# Nanobody designs against an Adineta steineri CUE domain-containing protein

Target, CUE domain-containing protein (possibly a single domain): MSTNEQQQNTEQLNMLKERFPHINENKLTRVLQRHDGDFDKVCARLNQREARCNKWESLETRFGPAITTLQQENPSIQSFKRFRLLKIMERFEGDLEKVNEFLQKS

Starting nanobody, numbered sequentially along the chain: QVQLVESGGGLVRPGGSLRLSCAASGSIDRFAFMGWYRQAPGKQRELVARITNFGRKRYADSVKGRFTISRDNAKNAVYLQMNSLKPEDTAVYYCNAVHAKNFGLSYWGQGTQVTVSS

Predicted structure:
């Protein structure tokens, strides 16, 4: 690896650490390497993951308690992945009757 | 298997401060978000604060401006700085973490008691 490539990779990693300060540096290094040092592509990928994470957290805040209750009351729902249940709750705007009806057809 | 261990609870006077720690048995970057819940006797467990693996924070209205959540990847820990404590903050505080890749897996600590009393 040339000196210019080492300096460029170091600068890109530092920029990623500044932009994503809570992501482990080893993970940033691996993602940057996986995309051949393409900083813009890495940023786009991480921004998309951040948006998905933020949406997931918001859905958990809105619907998490209701889903926990549904899973406790219905063992067959316990096999569904939680994010899928959160998305179904979002689709039916928290209407438990519609959610239960949809899940029973599944 | 993930283990979460809370510490830092105790007895404190109104207006005092405590810092709770939640140590994970491995890297915390594997979680989509981590947070703190609390449960007072006779009440349901309620969200206190949450932080995503990208640093977005959420607080219950009752603690905004008084509590600060943070994370430290080097120590694999999440912290809750609790300032201006009130008797109403008395509860068992639980650390919670939700796995980023294995969606649906949620982990809980055993809890740490916080008591705010004269």
């Amino acid at each position: 690896m040339s000196t210019n490539e080492q300096q460029q990779n170091t600068e890109q990693l530092n920029m990623l650490k500044e932009r994503f300060p809570h992501i482990n540096e080893n993970k940033l290094t691996r993602v940057l390497q996986r995309h051949d040092g393409d900083f813009d592509k890495v940023c786009a990928r991480l921004n998309q993951r951040e948006a998905r994470c933020n949406k997931w957290e918001s859905l958990e805040t809105r619907f998490g308690p209701a889903i926990t209750t549904l899973q406790q009351e219905n063992p067959s729902i316990q096999s569904f992945k939680r994010f899928r249940l959160l998305k179904i709750m979002e689709r039916f705007e928290g209407d438990l009757e519609k959610v239960n009806e949809f899940l029973q057809k599944s | 298997q993930v283990q979460l261990v809370e510490s830092g609870g105790g007895l404190v006077r109104p207006g005092g401060s405590l810092r709770l720690s939640c140590a994970a048995s491995g890297s915390i970057d594997r979680f989509a978000f981590m947070g703190w819940y609390r449960q007072a006797p006779g009440k349901q467990r309620e969200l206190v604060a949450r932080i995503t693996n990208f640093g977005r924070k959420r607080y219950a209205d009752s603690v905004k401006g008084r509590f600060t959540i943070s994370r430290d990847n080097a120590k694999n820990a999440v912290y809750l700085q609790m300032n201006s404590l009130k008797p109403e903050d008395t509860a068992v505080y639980y650390c919670n973490a939700v796995h980023a890749k294995n969606f649906g897996l949620s982990y809980w600590g055993q809890g740490t008691q916080v008591t705010v009393s004269s």

All structures and binding effects described here were predicted by computation, not measured in a laboratory.

Design 1. The binder received isoleucine in place of Arg56, aspartate in place of Val98 and leucine in place of Phe103. Arg56 had formed a salt bridge with target Glu57, Val98 had grazed target Trp56, and Phe103 had rested against target Trp56 and Lys81. Predicted affinity was much lower than for the starting design. No reliable binding arrangement emerged, and no single mutation could be blamed.

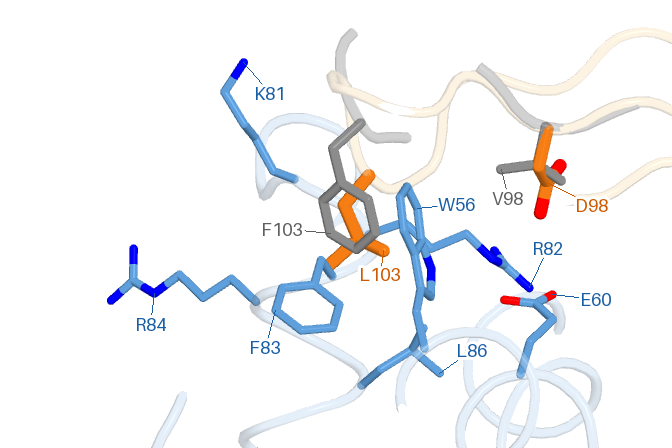
Leucine for Phe103 and aspartate for Val98, overlaid on the earlier pose near target Trp56 and Lys81, with old side chains gray, new ones orange and target residues blue. In every panel, a dashed line is a polar contact in that particular model; the text follows the consensus of the predictions, so the two can differ.

Design 2. Glutamate went in place of Arg58 in CDR2, which had made a salt bridge with target Glu57 and a hydrogen bond with target Thr61. This was a large setback for predicted binding. The model found no convincing placement, probably because an attractive charge pair had become a repulsive one.

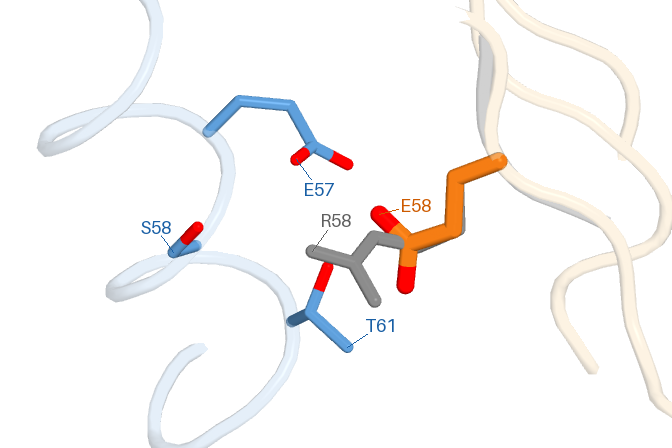
Glutamate for Arg58, overlaid on the earlier pose near target Glu57 and Thr61.

Design 3. CDR3 received glutamate in place of Val98, leucine in place of Phe103 and serine in place of Gly104. Phe103 had contacted target Trp56 and Lys81, while the other two had only brushed Trp56 and, for Gly104, Arg82. The predicted interaction was far weaker than that of the running best. The placement was uncertain, though an acid at binder position 98 might sit poorly near target Glu60.

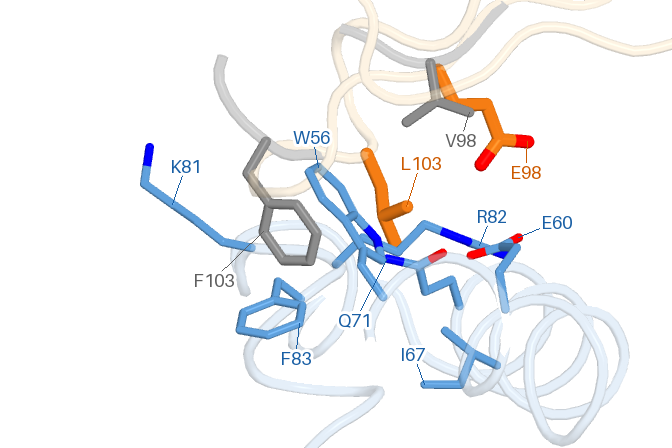
Leucine for Phe103 and glutamate for Val98, overlaid on the earlier pose near target Trp56, Glu60 and Lys81.

Design 4. Methionine went in place of Ile51, which had no consistent target contact, and serine in place of Gly55, which had grazed target His22. The modelled interaction was weakened. Ser55 gained a hydrogen bond to His22 and Met51 stayed off the interface, but binder Thr52 lost contact with target Cys53. CDR2 may have shifted unfavorably.

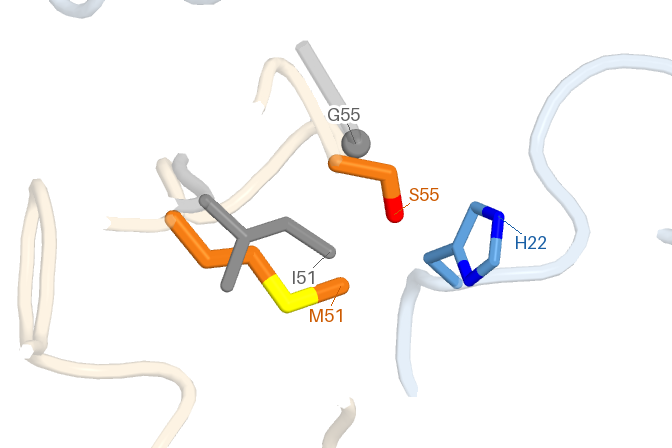
Serine for Gly55 and methionine for Ile51, with target His22.

Design 5. The binder carried serine in place of Arg56, which had contacted target Asn54, Glu57 and Ser58, and leucine in place of Phe103, the neighbor of target Trp56 and Lys81. Predicted association was strongly disfavored relative to the running best. No dependable pose was found; trimming two contacts at once may have been too much for this still unmodified interface.

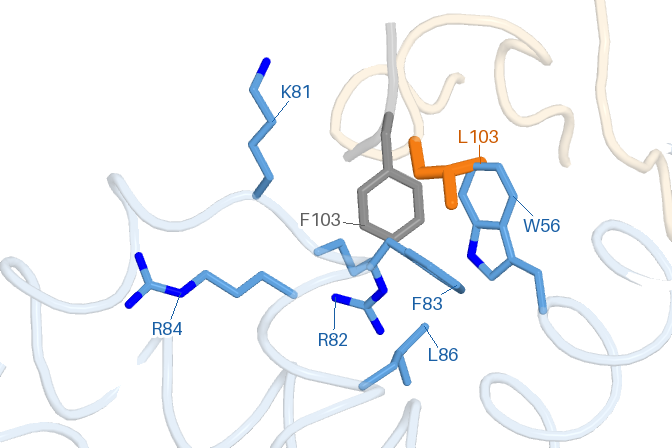
Leucine for Phe103, overlaid on the earlier pose near target Trp56 and Lys81.

Design 6. Tryptophan went in place of Ala100 in CDR3, which had only skimmed target Trp56. Predicted affinity was higher, and this design became the running best. Trp100 lay against target Arg49 and Cys53, its broad ring probably covering helix surface that alanine could not reach.

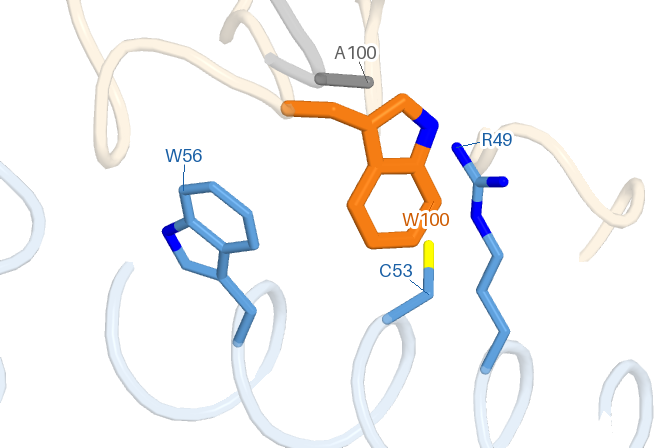
Tryptophan for Ala100, with target Arg49, Cys53 and Trp56.

Design 7. Alanine went in place of Asn53, which had lightly touched target His22, Ile23 and Cys53, and proline in place of Gly104, which had brushed target Trp56 and Phe83. The pair improved predicted binding and was carried forward. Ala53 kept the same light contacts. Pro104 nestled against target Gln78, Ser79 and Phe80, with a backbone hydrogen bond to Gln71. Binder Phe103 left target Lys81, while Asn102 gained contacts with Trp56, Lys81 and the Phe83 backbone. Proline may have stiffened CDR3 in a useful shape, although neither mutation was tested alone.

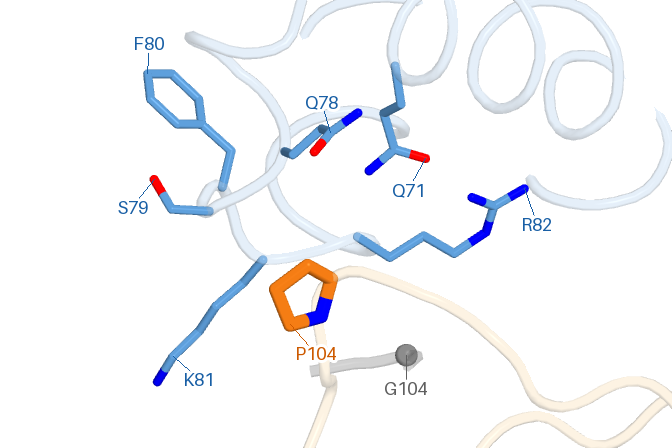
Proline for Gly104, with the old binder overlaid on the new pose near target Gln71, Gln78, Ser79 and Phe80.

Design 8. Tyrosine went in place of Phe54, which had sat among target Phe20, Ile23, Arg49, Glu50 and Cys53, and lysine in place of Arg56, a partner of target Glu57. The computed interaction was much weaker than that of the running best. Tyr54 kept the same neighbors, but Lys56 made no salt bridge, and binder Asn102 lost contact with target Trp56 and Phe83. Burying a hydroxyl may have been costly, though the two mutations could not be separated.

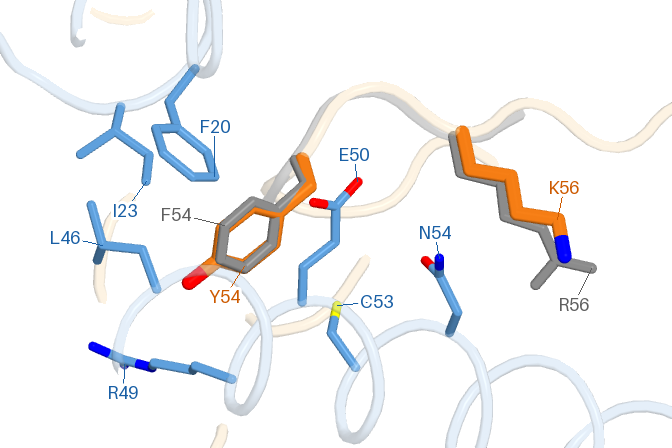
Tyrosine for Phe54 and lysine for Arg56, with target Phe20, Ile23, Cys53 and Asn54.

Design 9. Leucine went in place of Arg50, which had formed a salt bridge with target Glu57 and a hydrogen bond with target Thr61. The predicted interaction was greatly weakened. Leu50 touched target Glu57 and Glu60, and binder Arg58, Asn102 and Pro104 each lost a hydrogen bond. A nonpolar side chain probably left this acidic patch without a needed counter-charge.

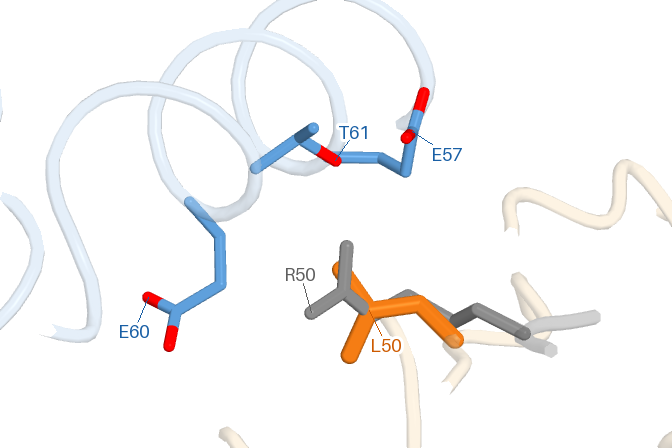
Leucine for Arg50, with target Glu57, Glu60 and Thr61.

Design 10. The binder received serine in place of Arg56, aspartate in place of Asn102 and leucine in place of Phe103. Arg56 had paired with target Glu57, Asn102 had hydrogen-bonded to the backbone of target Arg82 and Phe83, and Phe103 had grazed Arg82. Predicted association was favored over the running best, which this design replaced. Asp102 added a hydrogen bond to the target Arg84 backbone, and Leu103 bonded backbone to backbone with Arg82. Ser56 only brushed target Asn54, and Pro104 lost its bond to target Gln71. The carboxylate probably suited the backbone amides at the start of a positively charged helix. The other two mutations had fared badly in design 5, so their context evidently mattered.

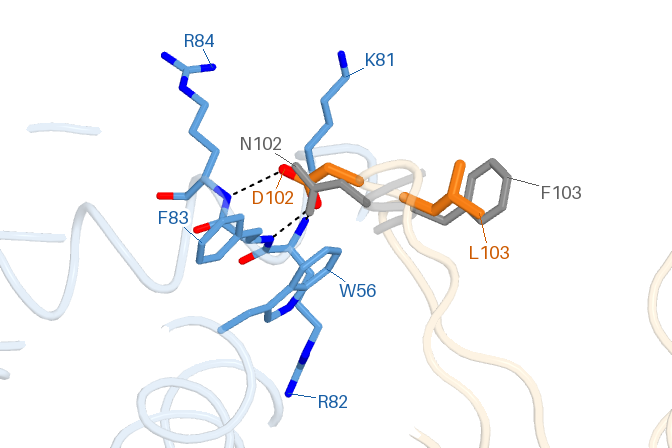
Aspartate for Asn102 and leucine for Phe103, with target Lys81, Arg82, Phe83 and Arg84.

Design 11. Phenylalanine returned in place of Leu103, whose backbone had bonded to target Arg82. Predicted affinity was lower than for the running best. That bond disappeared, as did the binder's Asp102 bond to target Arg84 and Pro104 contact with target Phe80. In this version of CDR3, the smaller leucine seemed to let the loop seat better.

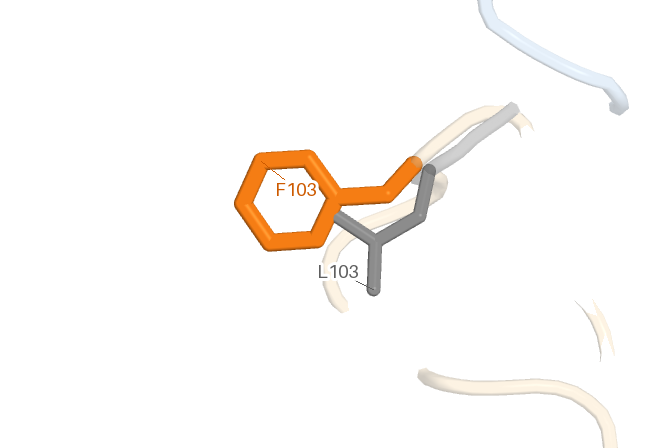
Phenylalanine for Leu103, with no target residue close enough to draw.

Design 12. Proline went in place of Asp29 in CDR1, which had touched target Asn24, and glutamine in place of Phe54, which had occupied the patch around target Phe20 and Ile23. The pair was a major setback for computed binding. No credible pose emerged. Glutamine may have been too polar for that patch, or proline may have distorted CDR1.

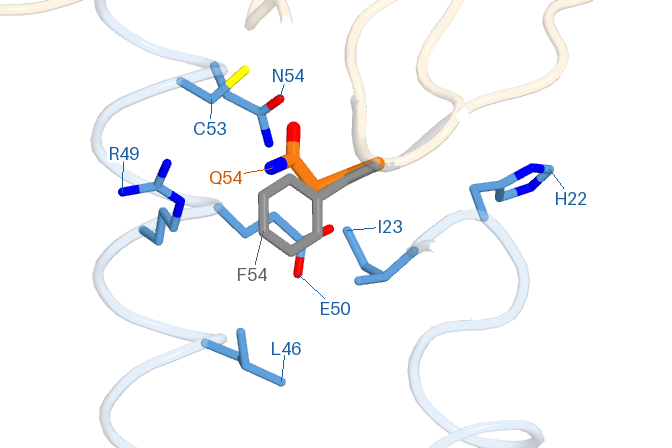
Glutamine for Phe54, overlaid on the earlier pose near target Ile23, Arg49, Glu50 and Cys53.

Design 13. Glycine went in place of Ser56, which had lightly touched target Asn54. The predicted interaction was weaker than that of the running best. Gly56 made no lasting contact. So small a loss hardly explained the result, and extra CDR2 flexibility may have contributed.

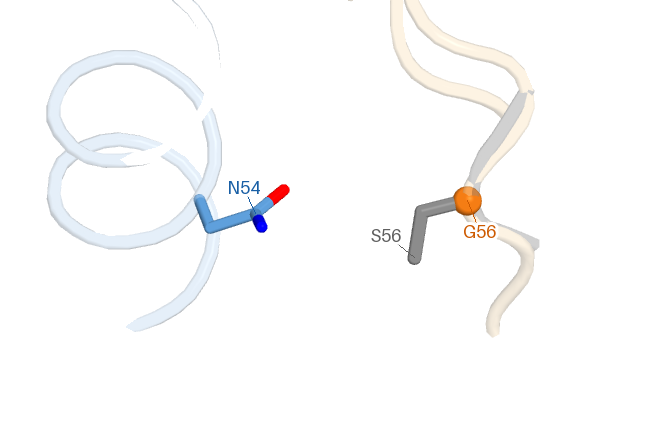
Glycine for Ser56, with target Asn54.

Design 14. Leucine went in place of Phe54, which had spanned target Phe20, Ile23, Arg49, Glu50 and Cys53, and tyrosine in place of Val98, which had leaned on target Trp56. The modelled interaction was severely weakened. Tyr98 kept the Trp56 contact and gained a hydrogen bond to target Glu60, but Leu54 reached only Glu50. The vacated patch probably outweighed the new bond.

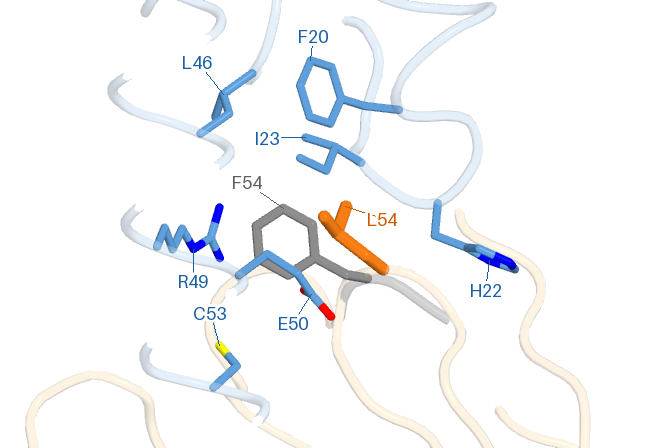
Leucine for Phe54, with target Phe20, Ile23, Arg49, Glu50 and Cys53.

Design 15. Tryptophan went in place of Phe54, which had lain between target Ile23 and the helix bearing Cys53, and valine in place of Leu103, the backbone partner of target Arg82. Predicted association was heavily disfavored relative to the running best. The binder had no well-defined placement. Tryptophan may have been too bulky, or the branched valine may have disturbed CDR3.

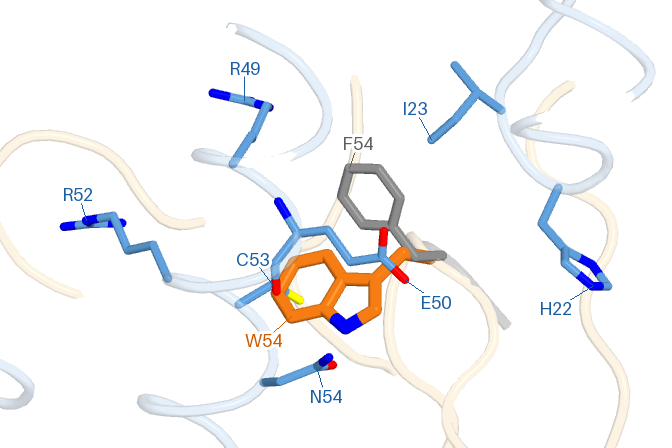
Tryptophan for Phe54, overlaid on the earlier pose near target Ile23, Arg49, Glu50 and Cys53.

Design 16. The binder received serine in place of Asp29, tyrosine in place of Phe33 and tyrosine in place of His99. Asp29 had touched target Asn24, Phe33 had pressed against target Trp56, Glu57 and Glu60, and His99 had grazed Trp56. Predicted affinity was much lower than for the running best. Without a trustworthy pose, the cause remained unclear.

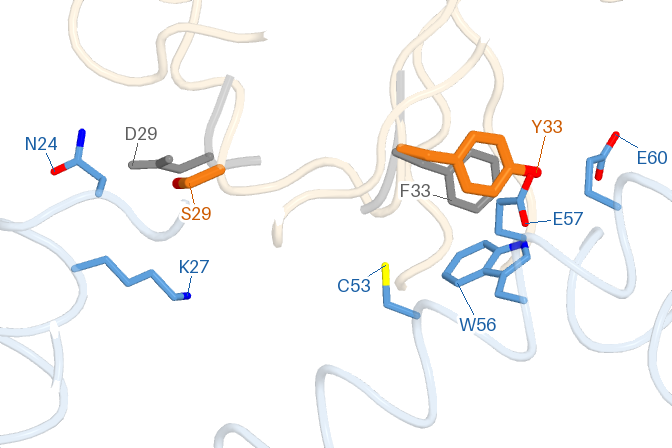
Tyrosine for Phe33 and serine for Asp29, overlaid on the earlier pose near target Asn24, Trp56, Glu57 and Glu60.

Design 17. Alanine went in place of Asp102, which had touched target Lys81 and hydrogen-bonded to the backbone of Arg82, Phe83 and Arg84. This was a setback for predicted binding. Ala102 had no stable contact, and binder Leu103 and Pro104 also lost their hold, suggesting that aspartate had anchored the loop.

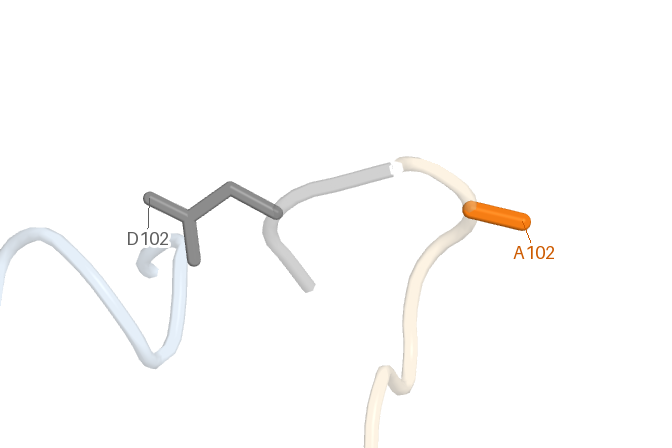
Alanine for Asp102, with the old binder overlaid on the new pose and no target residue close enough to draw.

The best overall was design 10, which had a confidently modelled interface and was predicted to bind far better than the start. It carried the mutations to Ala53, Ser56, Trp100, Asp102, Leu103 and Pro104.

Final sequence: QVQLVESGGGLVRPGGSLRLSCAASGSIDRFAFMGWYRQAPGKQRELVARITAFGSKRYADSVKGRFTISRDNAKNAVYLQMNSLKPEDTAVYYCNAVHWKDLPLSYWGQGTQVTVSS

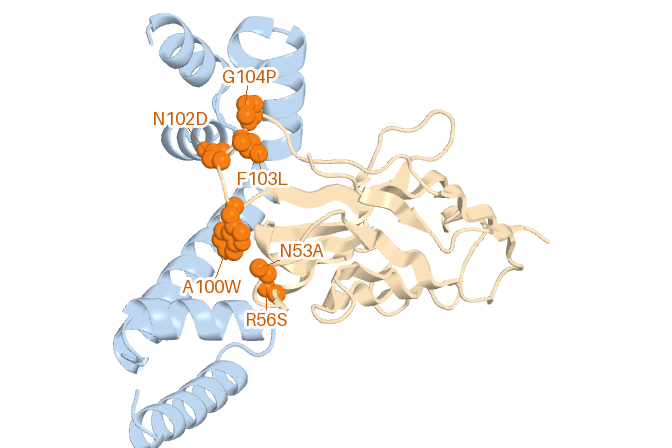
The final complex, with the target pale blue, the binder pale orange and side chains that differ from the start as orange spheres.

Against this target, the predictions favored arginines at binder positions 50 and 58, facing target Glu57 and Thr61. They favored phenylalanine at binder position 54, in the patch around target Phe20, Ile23 and Cys53, and a large aromatic at 100, against target Arg49 and Cys53. Binder Phe33 and Val98 covered target Trp56. Along target residues 79 to 84, the preferred CDR3 had aspartate at 102 to accept backbone hydrogen bonds, followed by leucine and proline.

The predictions argued against an acid at binder position 58, a nonpolar residue at 50, glycine at 56 and alanine at 102. Every replacement of Phe54 or Val98 also fared poorly, although always alongside other mutations.